# Side-chain swaps in a minibinder against a HicA-like toxin

The target was the HicA-like toxin of a bacterial HicAB toxin-antitoxin system.

Target sequence: MSFKYNAHTLSAIEKLLQEAGYQIRYEKGNFQSGYCIIEERKVVVMNKFLNTESRINVLIDILQGLTIVETDLSPASQKYYRLIQAAVSTPSDHSSETEVES

Starting binder: QSEARKELRRLVREAREKFPYNFSGENKRQVKKLEKNELSEEEMKEMIGQVKTMLKILERIKKEFQ

The two are predicted to dock like this:
Amino acid sequence: MSFKYNAHTLSAIEKLLQEAGYQIRYEKGNFQSGYCIIEERKVVVMNKFLNTESRINVLIDILQGLTIVETDLSPASQKYYRLIQAAVSTPSDHSSETEVES
Amino acid sequence: QSEARKELRRLVREAREKFPYNFSGENKRQVKKLEKNELSEEEMKEMIGQVKTMLKILERIKKEFQ
């Protein structure tokens, strides 16, 4: 896995989500980040107090619940998406046979 | 206790029906524990505060879109 937990990675994931049609809102308060649809708009609501590493982890977790159309993403965002999905899906050889799909 | 559990279930239902909101991270796991009556009193009270705050934020965002 080649991505780092830094500001560049955070920006890349945010851009990936924006390309997929999500608005990212940073809000203050004591709450856990999440996502919803408001008036047919796709919104990710992030806690503004999270540091960079925590923001990245939250966004990765949110991504697992979304339906992402990869062909809507730029080539750079597709690369990050694949890196994220590989990192999430391999903690325990994960029926590694799923990697056989073309 | 039972009052905190009733309130938390009401708030979770409200969030899911009204927006709908998708719980992520720790809150997603806490919803599963709530359904099994496995949250402690302190966990329920903490989550009540968090969901109330989140709902206020979502209502504000909704008004901005109108």
């Amino acid at each position: 896995m080649s991505f780092k937990y830094n500001a560049h990675t955070l920006s890349a994931i945010e851009k990936l989500l924006q390309e997929a049609g999500y608005q990212i809102r940073y809000e203050k308060g004591n709450f856990q980040s999440g996502y919803c649809i408001i008036e047919e708009r796709k919104v990710v609501v992030m806690n503004k107090f999270l540091n960079t590493e925590s923001r990245i982890n939250v966004l990765i977790d949110i991504l697992q619940g979304l339906t992402i159309v990869e062909t809507d993403l730029s080539p750079a965002s597709q690369k990050y998406y694949r890196l994220i999905q590989a990192a999430v899906s391999t903690p325990s050889d994960h029926s590694s046979e799923t990697e056989v799909e073309s | 206790q039972s009052e905190a559990r009733k309130e938390l279930r009401r708030l979770v239902r409200e969030a899911r029906e009204k927006f709908p909101y998708n719980f992520s991270g720790e809150n997603k796991r806490q919803v599963k524990k709530l359904e099994k009556n496995e949250l402690s009193e302190e966990e329920m009270k903490e989550m009540i505060g968090q969901v109330k705050t989140m709902l206020k934020i979502l209502e504000r965002i909704k008004k901005e879109f109108q």

Every structure and binding outcome below was predicted by computation, and nothing was measured.

Step 1. G49L+K62W was compared with the starting binder, the initial reference. Binder Gly49 had grazed target Asn30, and Lys62 had rested against target Ile38 and Glu39. The modeled complex suggested looser binding. Leu49 stayed peripheral, while Trp62 kept the lysine's contacts and hydrogen-bonded to target Glu39. Binder Phe65 lost that glutamate, possibly through crowding by the indole.

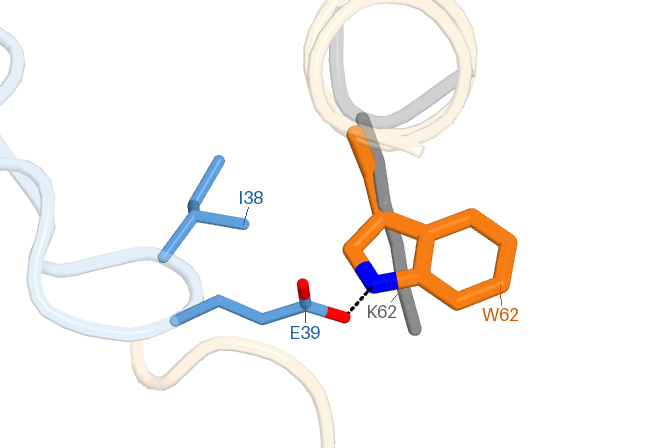
K62W beside target Ile38 and Glu39, with the old side chain gray, the new one orange and target residues blue. Only one of the repeated predictions is pictured each time, with dashes for its possible hydrogen bonds; some don't hold up in repeat predictions, and the text doesn't count them.

Step 2. F19S+G49L+T53Y+R60K changed peripheral Gly49, Phe19 on target Ile38, Thr53 on the target's Gly29–Phe31 loop, and Arg60, salt-bridged to target Glu27. Its predicted effect was to weaken binding greatly. Ser19 lost contact, Tyr53 exchanged target Asn30 for a hydrogen bond to the target Lys28 backbone, and Lys60 kept the bridge but lay near target Arg25. Lost hydrophobic packing and charge repulsion may both have contributed.

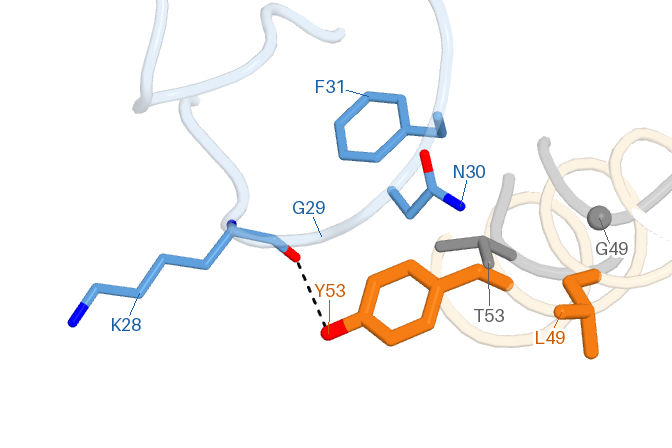
T53Y and G49L with target Lys28, Gly29, Asn30 and Phe31.

Step 3. N27I+F65W was tried where binder Asn27 had touched target Gln32 and Phe65 had covered target Gln23, Ile38, Glu39, Arg41 and Val43. Binding dropped, per the model. Ile27 still met target Gln32, and Trp65 kept every partner except Glu39. The larger ring apparently offered no extra reach, although either swap could have caused the loss.

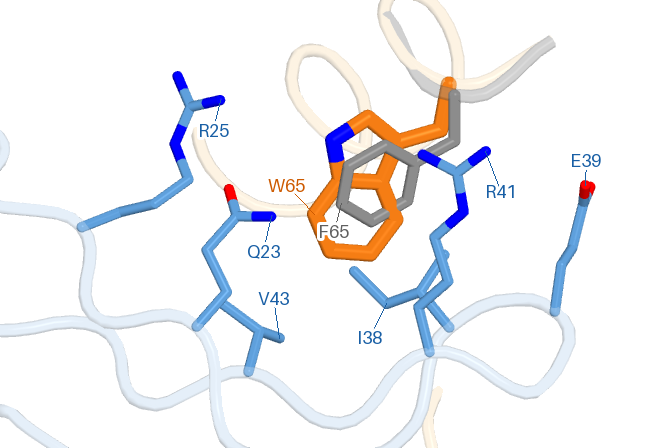
F65W among target Gln23, Ile38, Glu39, Arg41 and Val43.

Step 4. F19L+E26K+N27Y+R60N replaced Phe19 on target Ile38, Glu26 and Asn27 beside target Gln32, and Arg60 opposite target Glu27. The computed effect was unfavorable for binding. Lys26 and the Tyr27 backbone engaged target Gln32, but Leu19 and Asn60 found no lasting partner. Those loop contacts probably could not repay the missing ring and salt bridge.

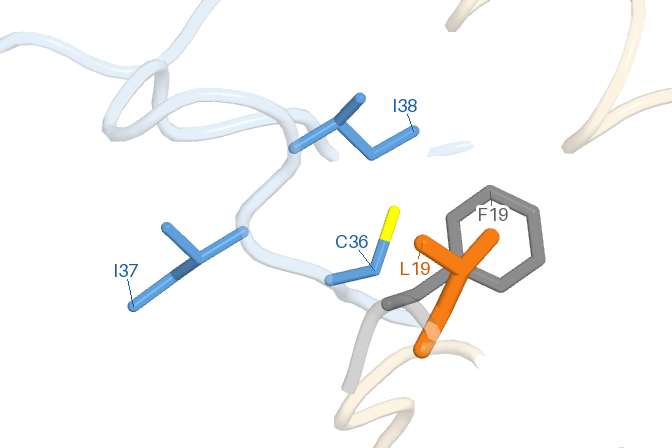
F19L with target Cys36, Ile37 and Ile38.

Step 5. Next came E26Q+K62I+E64R+F65V. Binder Glu26 had brushed target Gln32, Lys62 and Phe65 had shared target Ile38 and Glu39, and Glu64 had paired with target Arg25. The swaps hurt predicted binding badly, and the binder could not be placed reliably. Plausibly, Arg64 repelled target Arg25 and valine covered too little of the phenylalanine's patch.

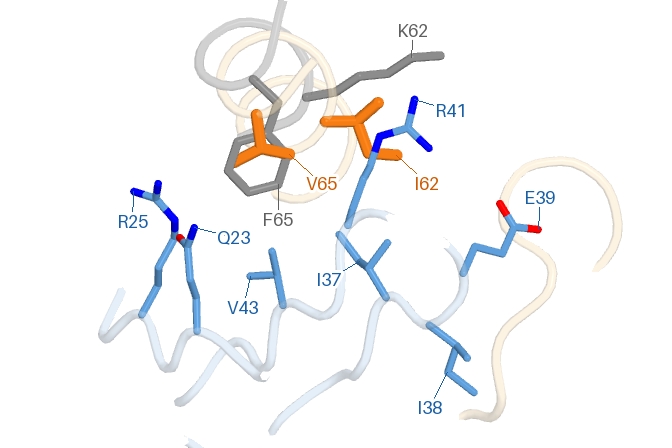
F65V and K62I with target Ile38, Glu39, Arg41 and Val43.

Step 6. F19T+E64S altered the binder's ring on target Ile38 and its salt bridge to target Arg25. The modeled interaction suffered. Thr19 still touched the isoleucine, and Ser64 hydrogen-bonded to the arginine. Both partners were thus retained, but a smaller nonpolar surface and an uncharged hydroxyl were probably poorer substitutes.

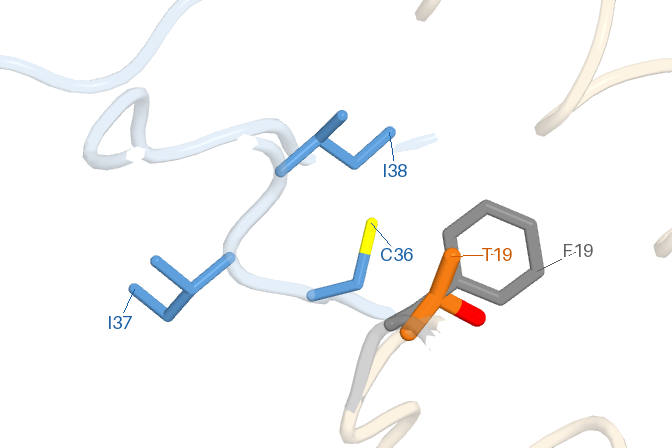
F19T beside target Cys36, Ile37 and Ile38.

Step 7. Before N22Y+G25A+L58R+E64K, binder Asn22 had paired backbones with target Tyr35, Gly25 had hydrogen-bonded to target Asp61, Leu58 had covered target Cys36, and Glu64 had bridged to target Arg25. Modeling suggested far looser binding than the reference. No dependable arrangement emerged. A charge at a nonpolar contact and a lysine facing an arginine were both plausible causes.

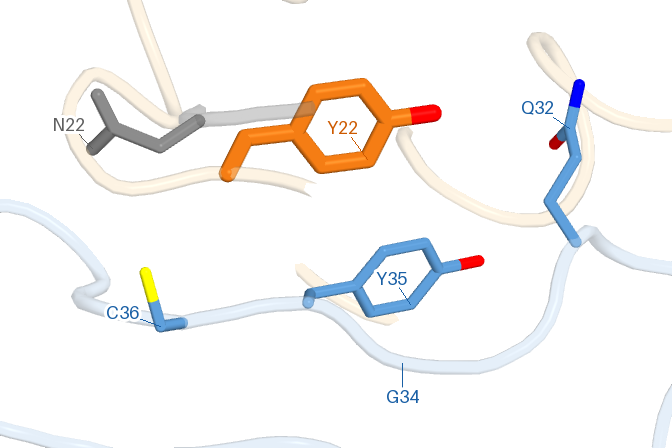
N22Y with target Gln32, Gly34, Tyr35 and Cys36.

Step 8. G49N+T53K+M54V+I61E changed Gly49, Thr53 and Met54 along the target's Gly29–Phe31 loop, and Ile61, which had lain against target Arg25 and Ile38. Its expected effect was to weaken binding sharply. The complex was too uncertain to assign contacts, though adding charges to the packing face of the binder's third helix may have been costly.

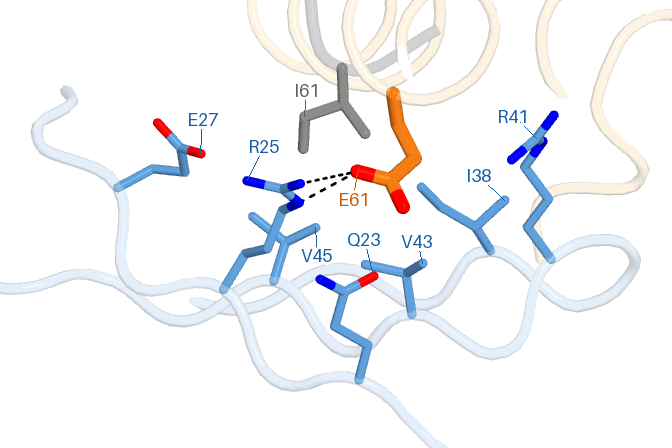
I61E with target Arg25, Glu27, Ile38, Arg41 and Val43.

Step 9. N22L+I61E was tried at the binder's backbone pairing with target Tyr35 and its packing against target Arg25 and Ile38. Binding fell steeply, per the model. Glu61 formed salt bridges with target Arg25 and Arg41, but the binder shifted, Leu22 lost the pairing, and binder Tyr21 lost contacts with target Gln32, Gly34 and Cys36. The new charge pairs apparently could not compensate for a displaced strand.

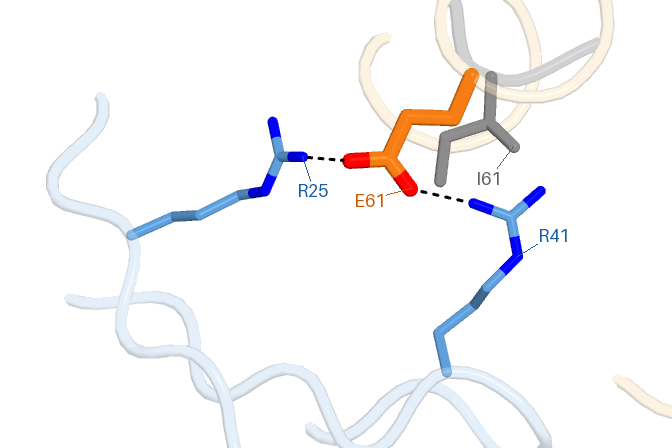
I61E with target Arg25 and Arg41, the old binder superimposed on the new pose.

Step 10. P20N+N22H replaced Pro20, which had skimmed target Tyr35–Ile37, and Asn22, paired with target Tyr35. The computed effect was favorable for binding, and this variant became the reference. His22 kept the pairing and added a hydrogen bond to target Tyr35, Asn20 packed against target Ile37, and binder Phe19 gained a backbone bond to that isoleucine. Removing proline may have freed the backbone to extend the pairing, although neither swap was tested alone.

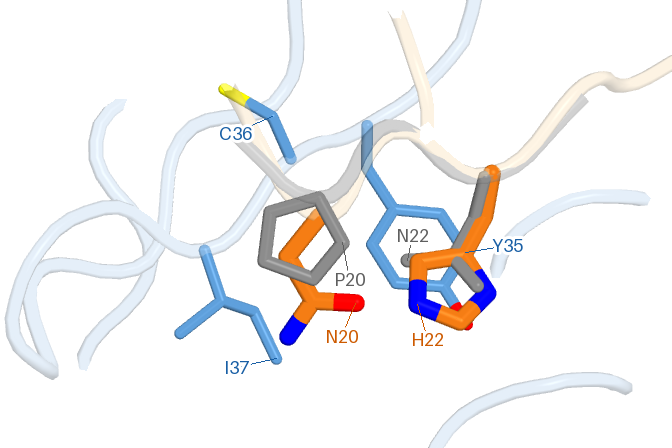
N22H and P20N along target Tyr35, Cys36 and Ile37.

Step 11. Next came Y21F+S24A. Binder Tyr21 had lain on target Gly34–Cys36 and hydrogen-bonded to the target backbone at Gln32 and Gly34, while Ser24 had made only glancing contacts. Predicted binding hardly changed, and the reference stood. Phe21 kept the packing without those bonds, and Ala24 gained packing on target Ile62 and a backbone bond to target Ser33. Either the tyrosine hydroxyl mattered little or the gains offset its loss.

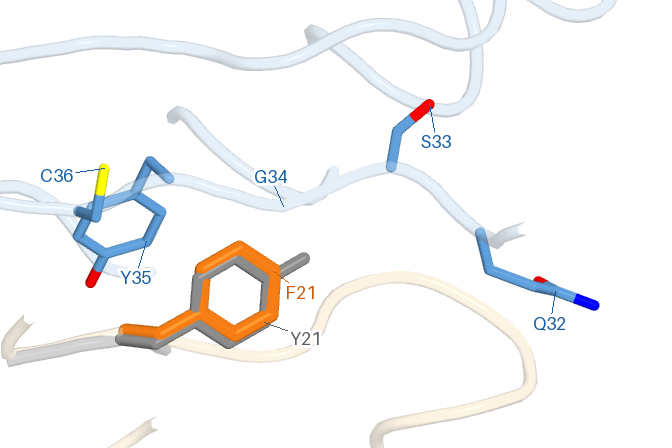
Y21F against target Gln32 through Cys36.

Step 12. N27Y+Q50Y+M54R+Q66A changed Asn27 on target Gln32, Gln50 on target Asn30 and Phe31, Met54 at the edge of that ring, and Gln66, hydrogen-bonded to target Glu39. The modeled interaction suffered severely, leaving no trustworthy placement. Added bulk and charge around target Phe31 were possible causes, but no contacts could confirm this.

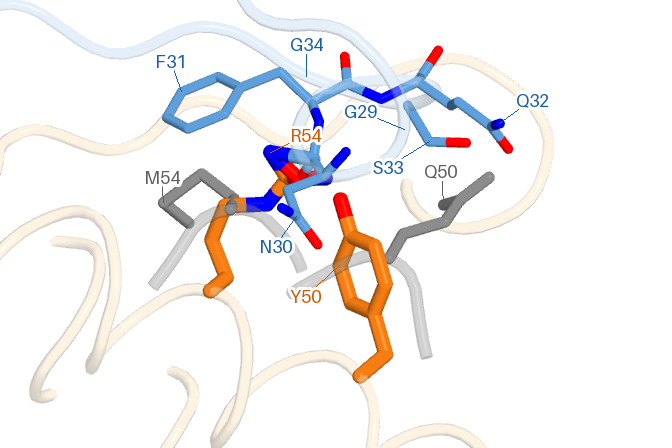
M54R and Q50Y with target Gly29 through Gly34.

Step 13. Before E26K+N27I+R60P+I61V, the backbones of binder Glu26 and Asn27 had bonded to target Gln32, Arg60 had bridged to target Glu27, and Ile61 had touched target Arg25 and Ile38. The modeled complex suggested much looser binding. Those bonds and the bridge vanished, Val61 traded target Ile38 for Val43, and binder Phe19 lost its bond to target Ile37. Proline, lacking an amide hydrogen, may also have disturbed the helix.

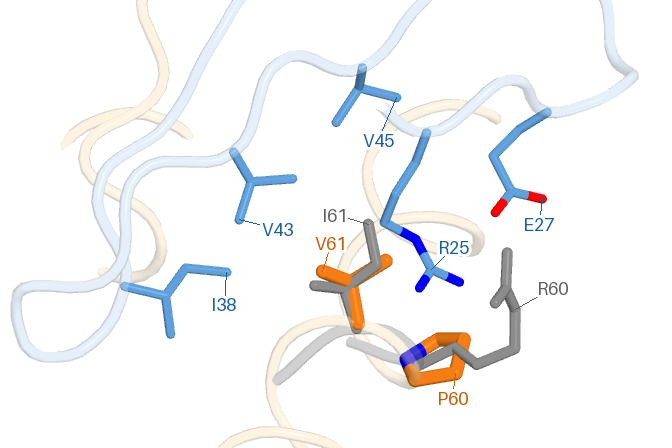
I61V and R60P with target Arg25, Glu27, Ile38 and Val43.

Step 14. H22F+M54A+I61L+E64R replaced His22 on target Tyr35, Met54 near target Phe31, and Ile61 and Glu64, both against target Arg25. Its predicted effect was to weaken binding greatly, and the binder's position became uncertain. As in steps 5 and 7, a positive residue at binder position 64 may have repelled target Arg25, though other swaps always accompanied it.

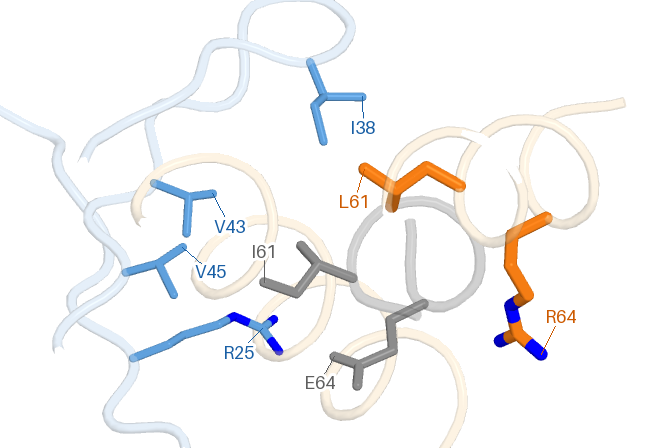
I61L and E64R near target Arg25 and Ile38, the variant superimposed on the earlier design's pose.

Step 15. H22L+E26Q+N27A+T53L was tried where binder His22 had met target Tyr35, Glu26 and Asn27 had met target Gln32, and Thr53 had met target Gly29–Phe31. Binding dropped, per the model. Leu22 kept the backbone pairing and reached target Gly65 but lacked histidine's extra hydrogen bond. The bonds to target Gln32 disappeared, and Leu53 missed target Phe31, so several losses probably added up.

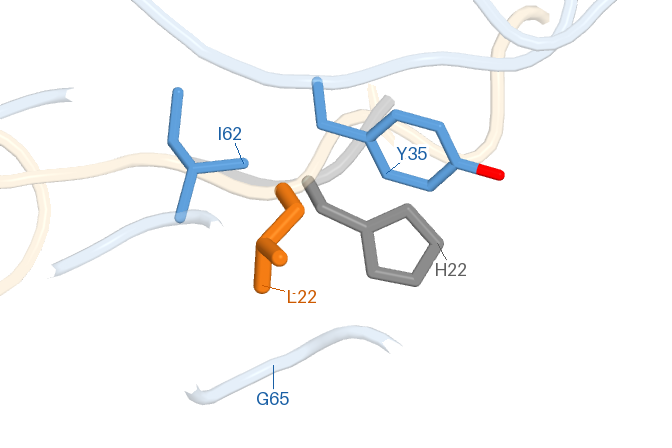
H22L with target Tyr35, Ile62 and Gly65.

Step 16. Next came F19V+I61M+K62V+F65D. All the original residues had touched target Ile38, with Phe65 also covering target Gln23, Arg41 and Val43. The swaps hurt expected binding badly. Of the replacements, only Val62 still packed against target Ile38. Asp65 bridged to target Arg41, but Val19 lost the backbone bond to target Ile37, and binder Arg60 lost target Glu27. Stripping hydrophobic cover likely outweighed the new bridge.

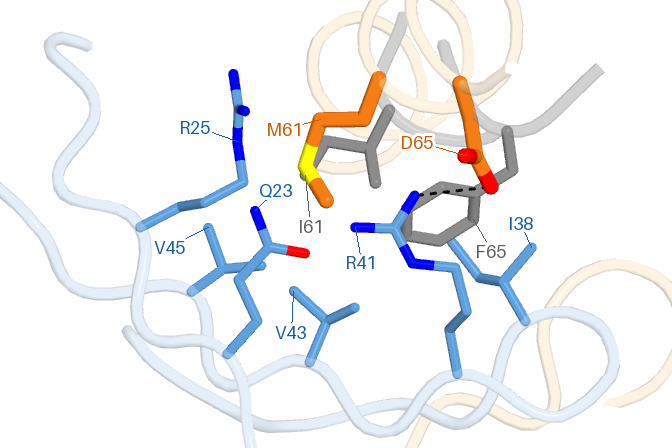
I61M and F65D with target Arg25, Ile38, Arg41 and Val43.

Step 17. R5H+F19Y+Y21F+S24A changed Arg5, which had no stable partner, Phe19 on target Ile37 and Ile38, Tyr21 on target Gly34–Cys36, and the lightly engaged Ser24. The modeled interaction benefited, and this variant became the reference. Tyr19 and Phe21 preserved the ring packing, Ala24 touched target Ile62, and His5 stayed unengaged. Since Y21F+S24A had been neutral, the gain presumably required R5H, F19Y or both, but the contacts did not explain it.

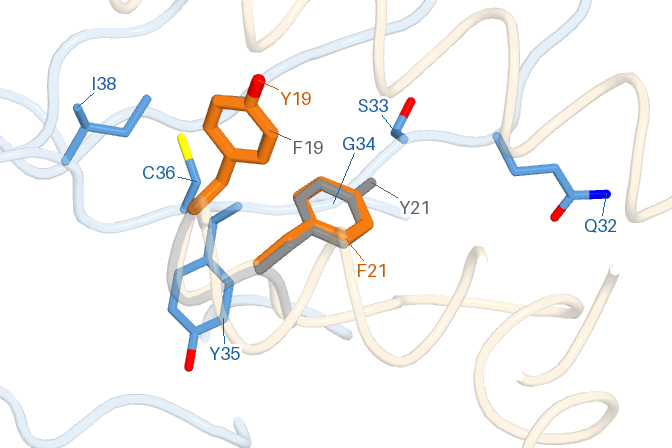
Y21F and F19Y with target Gly34, Tyr35, Cys36 and Ile38.

Step 18. Before F21S+H22L+L58M+I61E, binder Phe21 and His22 had held the target strand around Tyr35, Leu58 had touched target Cys36, and Ile61 had touched target Arg25. The computed effect was strongly unfavorable for binding. The binder shifted, Leu22 paired with target Cys36 instead, and binder Tyr19 and Asn20 left target Ile37. Glu61 again bridged to target Arg25 and Arg41, apparently too little to offset the slipped strand and missing ring.

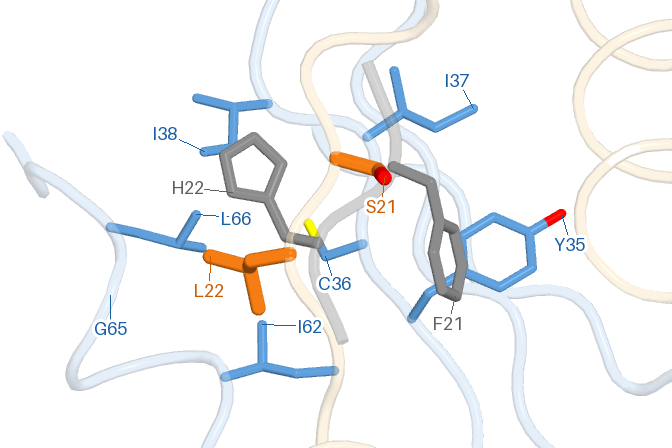
H22L and F21S with target Tyr35, Cys36, Ile38 and Ile62.

The best design was that of step 17, carrying R5H+F19Y+P20N+Y21F+N22H+S24A. It was predicted to bind far better than the starting binder, through a confidently modeled interface.

Final binder: QSEAHKELRRLVREAREKYNFHFAGENKRQVKKLEKNELSEEEMKEMIGQVKTMLKILERIKKEFQ

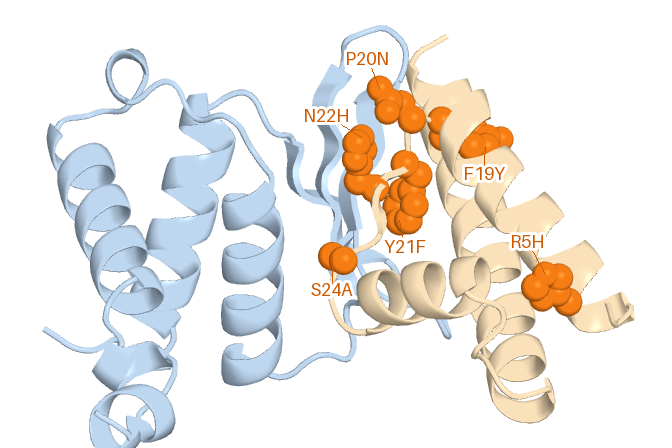
The whole final complex, with the target pale blue, the binder pale orange and side chains that differ from the start as orange spheres.

The predictions favored a binder whose residues 19–22 paired backbones with the target strand at Tyr35 and Ile37. That segment did best with aromatic rings at 19, over target Ile38, and at 21, over target Gly34–Cys36, together with asparagine at 20 and a hydrogen-bonding histidine at 22. Nearby, the binder's small Ala24 and Gly25 met target Ile62 and Asp61, and binder Lys28 formed a salt bridge with that aspartate.

On the binder's third helix, the predictions favored keeping Gln50 and Thr53 against the target's Phe31 loop, and hydrophobic Met54, Ile57, Leu58, Ile61 and Phe65 across target Phe31 and the neighboring strands. Complementary charges completed that face, with binder Arg60 opposite target Glu27 and binder Glu64 opposite target Arg25. Disfavored variants carried a nonaromatic residue at binder position 19, a positive charge at 64, proline at 60, or charges at 54, 58, 61 or 65, even when new salt bridges formed. Because swaps always came in groups, these preferences for individual positions remained inferences.